Researcher: The target is a Nudix hydrolase domain-containing protein from Actinomycetota: MSIRIRVCAFLSRDDEVLLVKHEKESREYWLLPGGGVEQGEDLHQAIIRELKEETSLDVKPRQLLFVGESISPEDRHVLHVCFKCDQIGGDLKVHKDERLKDALFFDKSELAKLTIYPNITSNLIEFLTDENKTKNAEYLGNLWH

The starting binder is an antibody Fv: VH: EVQLVESGGGLVQPGGSLRLSCAASGFTVSSYLMSWVRQAPGKGLEWVSVIAVDGRTNYADSVKGRFTISRHNSKNTLYLQMNSLRAEDTAVYYCARFTQTDAVWGQGTTVTVSS VL: DIVMTQSPSFLSASVGDRVTITCRASQGIYSWLAWYQQKPGKAPKLLIYAASRLASGVPSRFSGSGSGTEFTLTISSLQPEDFATYYCQQLYNYYSATFGQGTKLEIK

Predicted starting complex, target first:
């Protein structure tokens, strides 16, 4: 059918990264803030819109950090495109709905304890630990887990 | 309603100092990237200085080392400390809040550097 | 710093004319460009953000286009109240969000 394109933002401050909490079918999990690209948007526009809608933050997308996919055994195929972002405005305020439940900053030790989708926990820890890991984007393959 | 109001302009001799203030309402100054922009009489807009959310600052080459941007969170106010003023610093000074989708400007405060 | 160069610096046109002002960036800035209108004694007013998005309350005769290094502001049918100076601003490097030198539009 179609492959869904999801942009997401790696936004860090004080050695912590912003994640949002989703709930679907009684499961809770954390992910980078972002969402589906809409018709007529480029990826930068989609990130700016999604971060404002979900978190009230005004962000500036910087370099591409990674491209990866979530290819489930059944029928789900998502192309994830992640950019490093800077906050240029706003105060964090999550706009809760049926799926989006929370938004928080997490440090490295906290990340290891979370359920994070897609399978990027080690990549997030690397980005927080070593700035050089943010300079050359990588294709991470299938991140379904 | 989001508003920015500059103050502190006036007449000052070359070599003097002046501190501009920008009072913000309707938003928290420390939550936004904030800028100073100036416009000399009959001339175009010139960005002068910026302070980012994380506190990093930058300055135009023409003012670097002489001007200092700062903010005071409890007063919700942006400042521009201007030292070693020169005649070419004569301008209307605006504070501004720029995001990727919006721009908020004050009405400006006039600085005149003249003997 | 990213140098923004506007063309022309001065433009004279009649009511009803289609007017085009261009802005060139010294490097690629994607679509991170804003256009402003400024009337004498007033602060600048945002017309266009993100190169092509119309700001709230701005008449539809204003439009913006371009990406990368070359950008255009168009007024489709010039009105008497459009007498002003127009500036572009890049927001790609938000640590030095530089402006073009301006285009003064005179109605004649």
């Amino acid at each position: 059918m179609s492959i869904r394109i999801r942009v997401c933002a790696f936004l860090s401050r004080d050695d912590e990264v912003l994640l949002v909490k989703h709930e679907k079918e009684s499961r809770e999990y954390w992910l980078l803030p972002g969402g589906g690209v809409e018709q007529g948007e480029d990826l930068h526009q989609a990130i700016i819109r999604e971060l404002k809608e979900e978190t009230s933050l005004d962000v500036k997308p910087r370099q591409l950090l990674f491209v990866g996919e979530s290819i489930s055994p059944e029928d789900r195929h998502v192309l994830h495109v992640c950019f490093k972002c800077d906050q240029i405005g706003g105060d964090l305020k999550v706009h809760k709905d049926e799926r989006l439940k929370d938004a928080l900053f997490f440090d490295k030790s906290e990340l290891a304890k979370l359920t994070i989708y897609p399978n990027i926990t080690s990549n997030l820890i690397e980005f927080l630990t070593d700035e050089n890991k943010t300079k050359n984007a990588e294709y991470l393959g299938n991140l379904w887990h | 309603e989001v508003q920015l109001v500059e103050s502190g302009g006036g007449l000052v001799q070359p070599g003097g100092s002046l501190r501009l203030s920008c009072a913000a309402s309707g938003f928290t100054v420390s939550s936004y990237l904030m800028s100073w922009v100036r416009q000399a009489p009959g001339k175009g807009l010139e960005w002068v200085s910026v302070i980012a959310v994380d506190g990093r600052t930058n300055y135009a080459d023409s003012v670097k080392g002489r001007f200092t941007i700062s903010r005071h969170n409890s007063k919700n106010t942006l400042y521009l400390q201007m030292n070693s003023l020169r005649a070419e610093d004569t301008a209307v000074y605006y504070c501004a809040r720029f995001t990727q989708t919006d721009a908020v400007w004050g009405q400006g405060t006039t600085v005149t550097v003249s003997s | 710093d990213i140098v923004m160069t506007q063309s022309p610096s001065f433009l004279s046109a009649s009511v009803g004319d289609r007017v085009t002002i261009t802005c060139r960036a010294s490097q690629g800035i994607y679509s991170w460009l804003a256009w402003y209108q400024q009337k004498p004694g007033k602060a600048p007013k945002l017309l266009i953000y993100a190169a092509s998005r119309l700001a709230s309350g701005v008449p539809s005769r204003f439009s913006g286009s371009g990406s990368g290094t070359e950008f255009t502001l168009t007024i489709s049918s010039l009105q008497p109240e459009d007498f002003a100076t127009y500036y572009c601003q890049q927001l790609y490097n938000y640590y030095s969000a530089t402006f073009g030198q301006g285009t003064k539009l005179e109605i004649k």

Where do they meet?

Modeller: The target site spans a helix (H44, Q45, I48, K52), strands around D58 to R62 and Q87 to G89, and loops at G40 to D42 and G90 to D91. Binder residues carry VH or VL, and numbering is sequential along each chain. All structures and binding outcomes here come from a prediction model, not from measurement.

Researcher: VL Y94, in CDR-L3, lies against target K60, D86 and I88 and hydrogen-bonds to D86. Is VL Y94E an improvement over the starting design?

Modeller: Yes, a predicted improvement, and it becomes the incumbent. The glutamate forms salt bridges with target K60 and R62, suggesting that this basic patch prefers a negative charge to a ring. VL L91 and VL Y92 gain backbone hydrogen bonds to K60, while some packing elsewhere is lost.

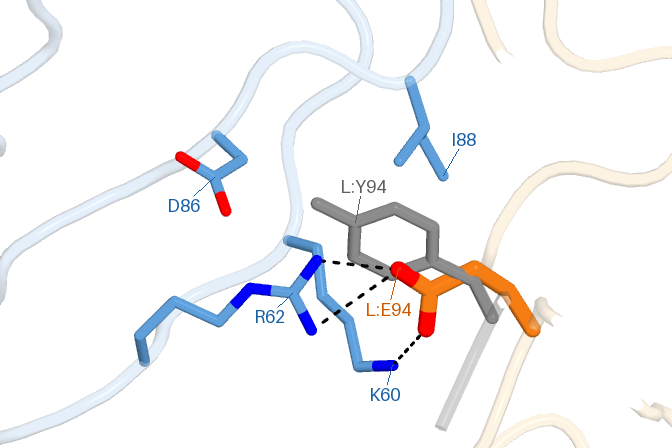
VL Y94E, with the old side chain gray, the new one orange, and target K60, R62, D86 and I88 blue. Only one of the repeated predictions is pictured each time, with dashes for its possible hydrogen bonds; the discussion ignores those that don't recur across predictions.

Researcher: VH T101, in CDR-H3, only grazes target I48 and D58. How does VH T101I stack up against the incumbent?

Modeller: Roughly level in predicted binding, so it is not adopted. Isoleucine also reaches target K52, but its contacts are all glancing, probably too light to matter.

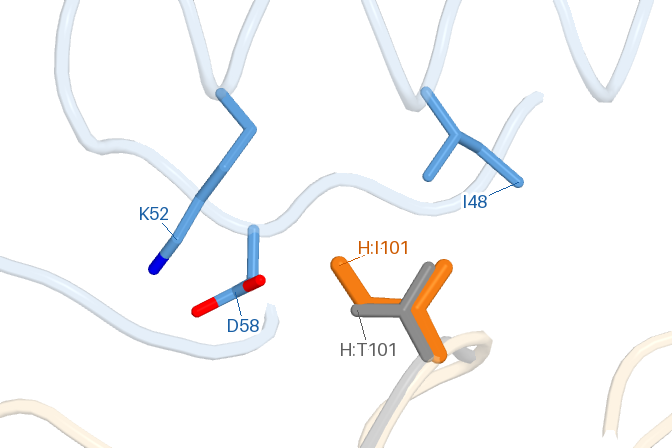
VH T101I beside target I48, K52 and D58.

Researcher: VL S52, in CDR-L2, has no lasting contact with the target. Does binding rise after VL S52Q?

Modeller: No, computed binding stays flat, and the incumbent stands. Glutamine hydrogen-bonds to the backbone of target G40, and VL A50 settles against Q45. The new bond may only repay the cost of ordering a flexible side chain.

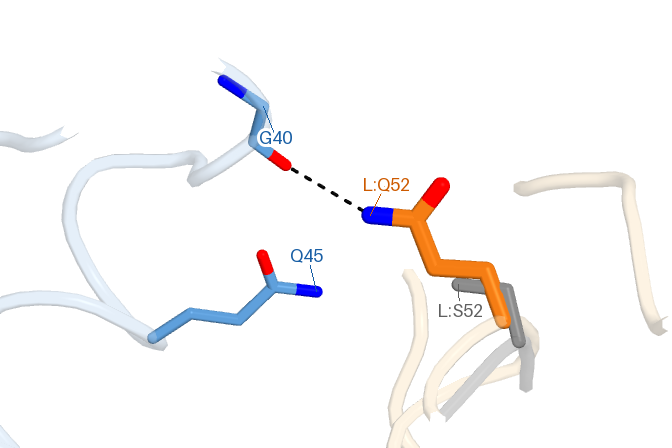
VL S52Q with target G40 and Q45.

Researcher: VH V53, in CDR-H2, rests on target I88. Does VH V53I improve on the incumbent?

Modeller: No, it is predicted to be on par, so valine stays. Isoleucine touches target Q87 as well as I88, but one extra carbon apparently adds little.

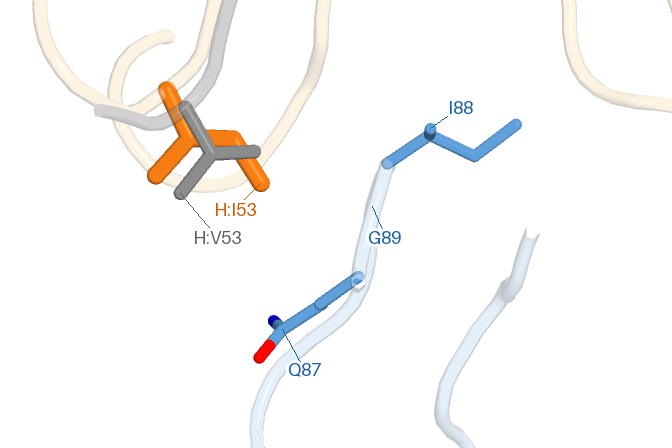
VH V53I near target Q87, I88 and G89.

Researcher: VH T99, in CDR-H3, sits against target D58. How does VH T99R compare?

Modeller: Far behind in the prediction, and it is dropped. The variant has no reliable pose, so its contacts cannot be read. Arginine might seem a natural partner for aspartate, but it may be too long for this spot.

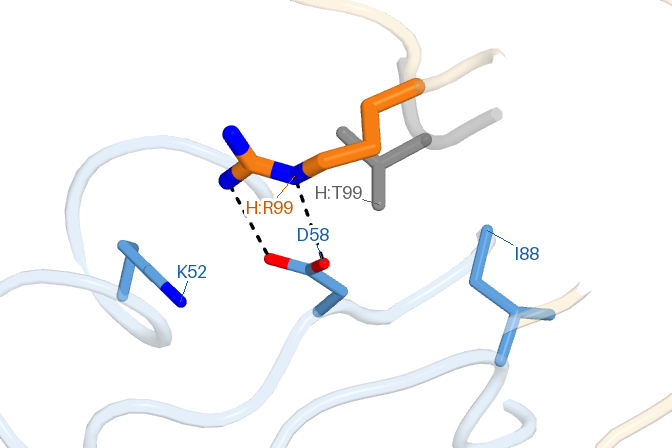
VH T99R with target K52, D58 and I88.

Researcher: VH L33, in CDR-H1, touches target I88, and their backbones share a hydrogen bond. Does binding rise with VH L33F?

Modeller: No, predicted binding falls, so leucine stays. Both interactions with target I88 survive, and packing is even added at G90 and I48. The contacts don't explain the loss.

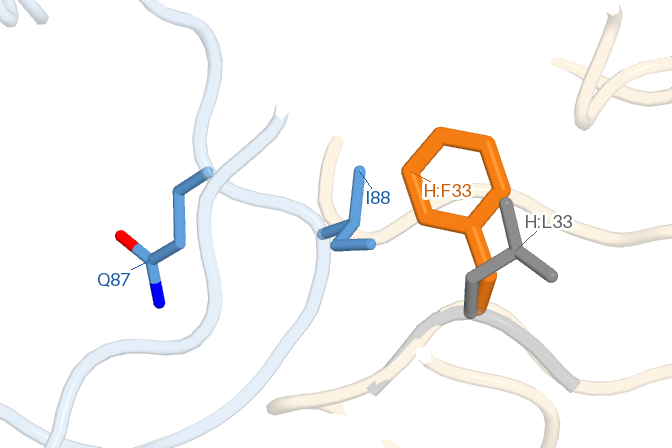
VH L33F beside target Q87 and I88.

Researcher: Take VH V53T + VH Q100Y + VL W32S + VL E94Q. In that order, the old residues meet target I88; I48 and K60; H44, K60 and P61; and, through salt bridges, K60 and R62. Is this variant an improvement?

Modeller: No, it is a large predicted step backward and is discarded. No dependable pose emerges. Removing the charge that pairs with the basic patch and stripping a ring from CDR-L1 are plausible causes, but no single substitution can be blamed.

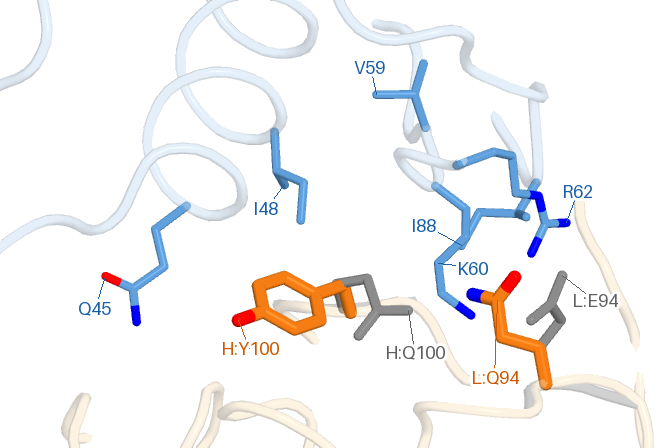
VH Q100Y + VL E94Q, laid onto the earlier design's pose, with target Q45, I48, V59, K60, R62 and I88.

Researcher: VH Y32 covers target G89 and G90, VL Y30 leans on H44, VL A50 skims Q45, and VL L91 has a backbone hydrogen bond to K60. How does VH Y32N + VL Y30W + VL A50T + VL L91T stack up?

Modeller: Behind the incumbent in modelled binding, so none is kept. VH N32 touches target G89 and hydrogen-bonds to the G90 backbone, VL T50 bonds to Q45, and the H44 and K60 contacts persist. However, VH S31 loses its backbone bond to G90. Disturbing that pairing may outweigh the gains, though the substitutions' effects cannot be separated.

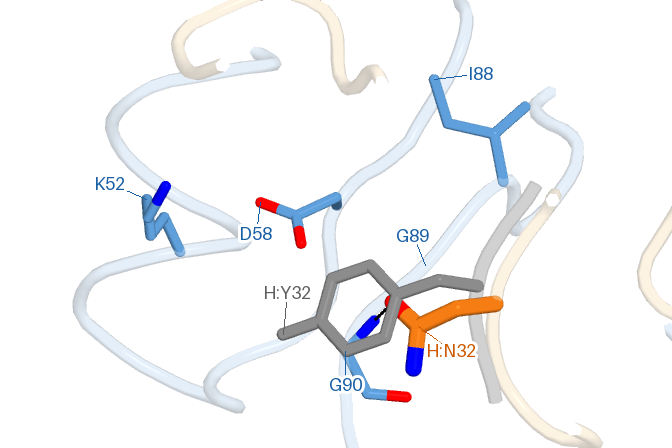
VH Y32N with target K52, D58, I88, G89 and G90.

Researcher: Consider VH V53I + VH T101I + VL S52Q + VL R53F. Beforehand, VH V53 rests on target I88, VH T101 grazes I48 and D58, VL S52 has no steady partner, and VL R53 brushes G40, E41 and Q45. Does binding rise?

Modeller: Yes, predicted binding rises, making this the incumbent. VH I53 spans target Q87 to G89, and VH I101 lies against K52. In CDR-L2, VL Q52 hydrogen-bonds to the G40 backbone and to Q45, while VL F53 rests on Q45. Three of these substitutions are neutral alone, so small gains may add up, or the phenylalanine may supply the difference. No variant isolates it.

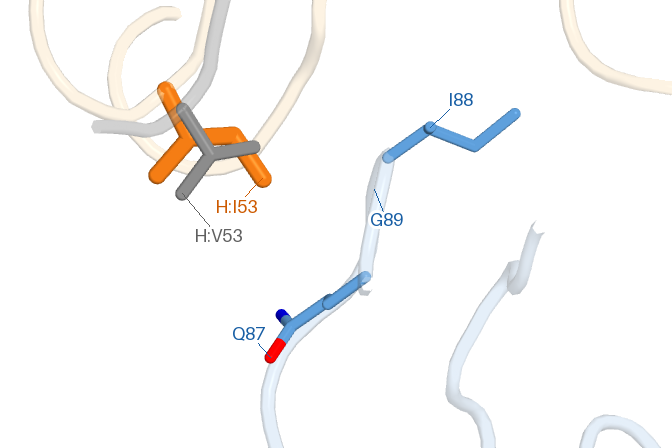
VH V53I against target Q87, I88 and G89.

Researcher: VH S31 hydrogen-bonds to target G90 and D91, VL F53 rests on Q45, and VL L91 and VL Y92 make backbone bonds to K60. Is VH S31G + VL F53L + VL L91E + VL Y92R an improvement?

Modeller: No, it is a big step backward in the prediction, and the incumbent holds. The backbone bonds remain, but glycine loses the bond to target D91 and leucine hardly reaches Q45. The VL Q52 bond to Q45 also goes, as does CDR-H3 packing against I48 and K52. VH Q100 gains contacts with V59, K60 and I88, which apparently cannot make up for these combined losses.

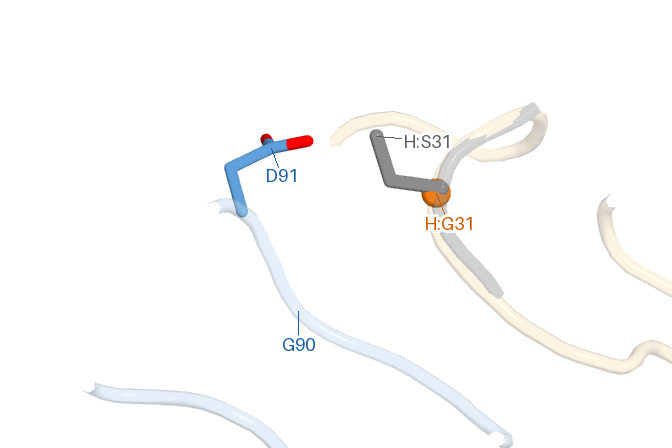
VH S31G beside target G90 and D91.

Researcher: Back to VH T99, which sits against target D58. Where does VH T99D stand against the incumbent?

Modeller: Behind it in computed binding, so threonine stays. Aspartate still touches target D58, bringing like charges together, and VH I101, VL Q52 and VL F53 lose their helix contacts. Repulsion is plausible, but since arginine also fares badly, the position seems to prefer something small and uncharged.

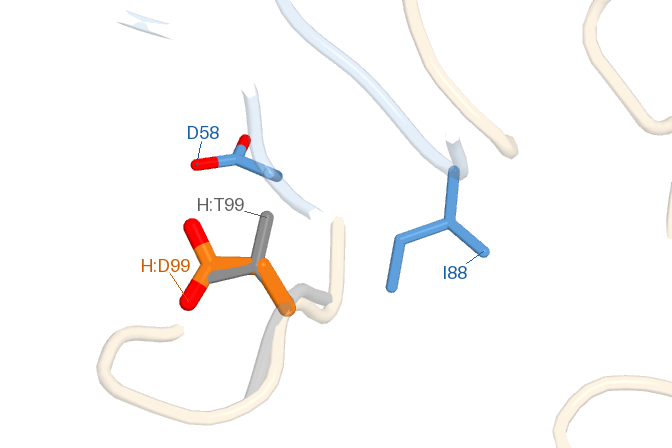
VH T99D with target D58 and I88.

Researcher: VH Y32, in CDR-H1, covers target G89 and G90. Does binding rise after VH Y32S?

Modeller: No, it is predicted to fall, and tyrosine is retained. Serine only brushes target I88 and G89. Glycines leave the backbone exposed, and a broad ring probably covers it better than a short polar group, which also fits the earlier variant with asparagine here.

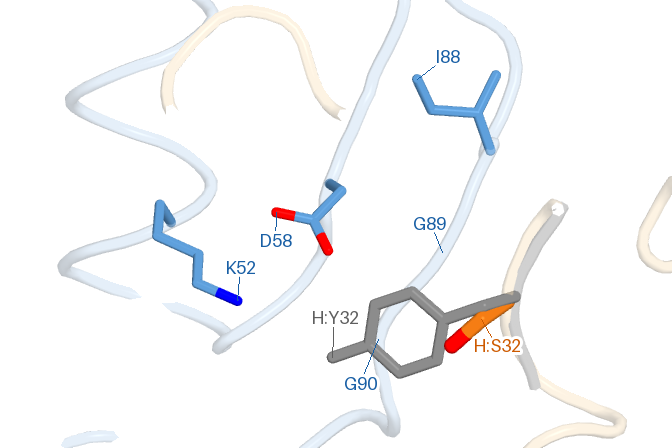
VH Y32S near target K52, D58, I88, G89 and G90.

Researcher: VL W32, in CDR-L1, nestles against target H44, K60 and P61. Is VL W32F an improvement?

Modeller: Yes, a predicted improvement, and it takes over as the incumbent. Phenylalanine keeps the same partners, and VL E94 now also touches target I88. The smaller ring may let the neighbouring loop sit more snugly.

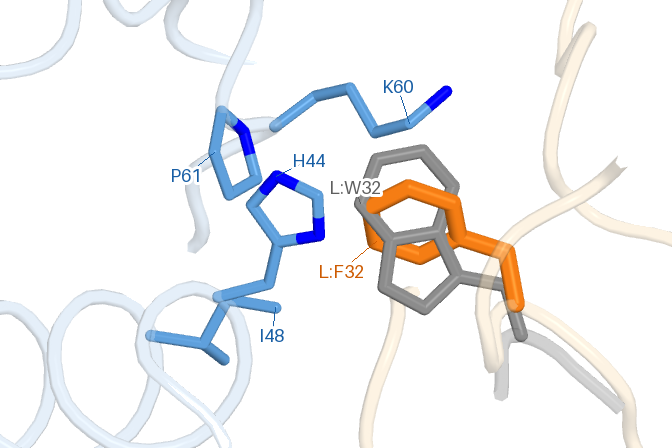
VL W32F with target H44, I48, K60 and P61.

Researcher: VL Q52 hydrogen-bonds to target Q45 and the G40 backbone. How does VL Q52N stack up?

Modeller: Roughly level in the prediction, so glutamine stays. The shorter asparagine keeps the bond to target Q45 and loses the one to G40, suggesting that the latter contributes little.

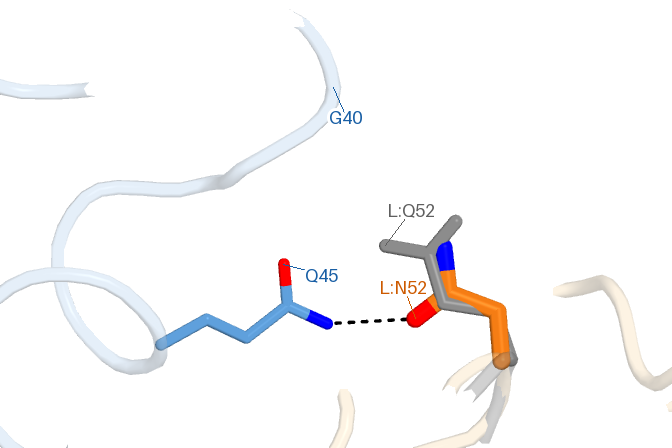
VL Q52N beside target G40 and Q45.

Researcher: Which design is best overall?

Modeller: The one carrying VH V53I + VH T101I + VL W32F + VL S52Q + VL R53F + VL Y94E. It is predicted to bind far better than the start, with a confidently modelled interface. Its sequence is: VH: EVQLVESGGGLVQPGGSLRLSCAASGFTVSSYLMSWVRQAPGKGLEWVSVIAIDGRTNYADSVKGRFTISRHNSKNTLYLQMNSLRAEDTAVYYCARFTQIDAVWGQGTTVTVSS VL: DIVMTQSPSFLSASVGDRVTITCRASQGIYSFLAWYQQKPGKAPKLLIYAAQFLASGVPSRFSGSGSGTEFTLTISSLQPEDFATYYCQQLYNEYSATFGQGTKLEIK

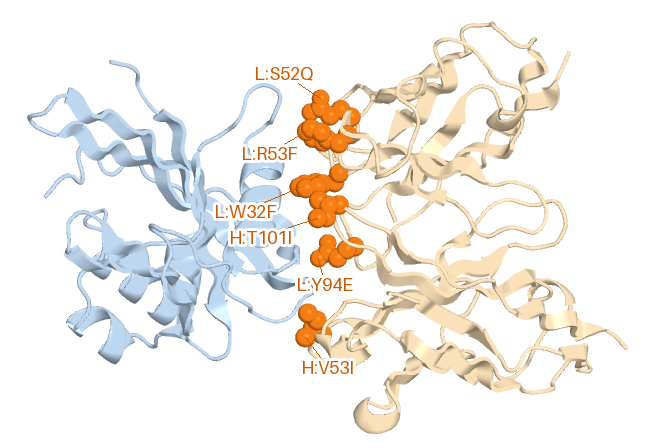
The whole final complex, with the target pale blue, the binder pale orange, and side chains that differ from the start as orange spheres.

Researcher: What does this target want from a binder?

Modeller: The predictions favor an acidic side chain at VL 94, facing target K60 and R62, and phenylalanine over tryptophan at VL 32, against H44, K60 and P61. Each is supported by a single substitution. Along target I88 to D91, they favor keeping the backbone pairing of VH S31 and VH L33, with the ring of VH Y32 over the glycines.

Isoleucines at VH 53 and VH 101, an amide at VL 52 and phenylalanine at VL 53 are favored as a group, extending contact with the target's I88 strand and the helix at Q45 and K52.

The predictions argue against arginine or aspartate in place of the small, neutral VH T99, phenylalanine at VH 33, and a short polar residue at VH 32. They also caution against trusting an added contact by itself, since several variants gain one without any rise in predicted binding.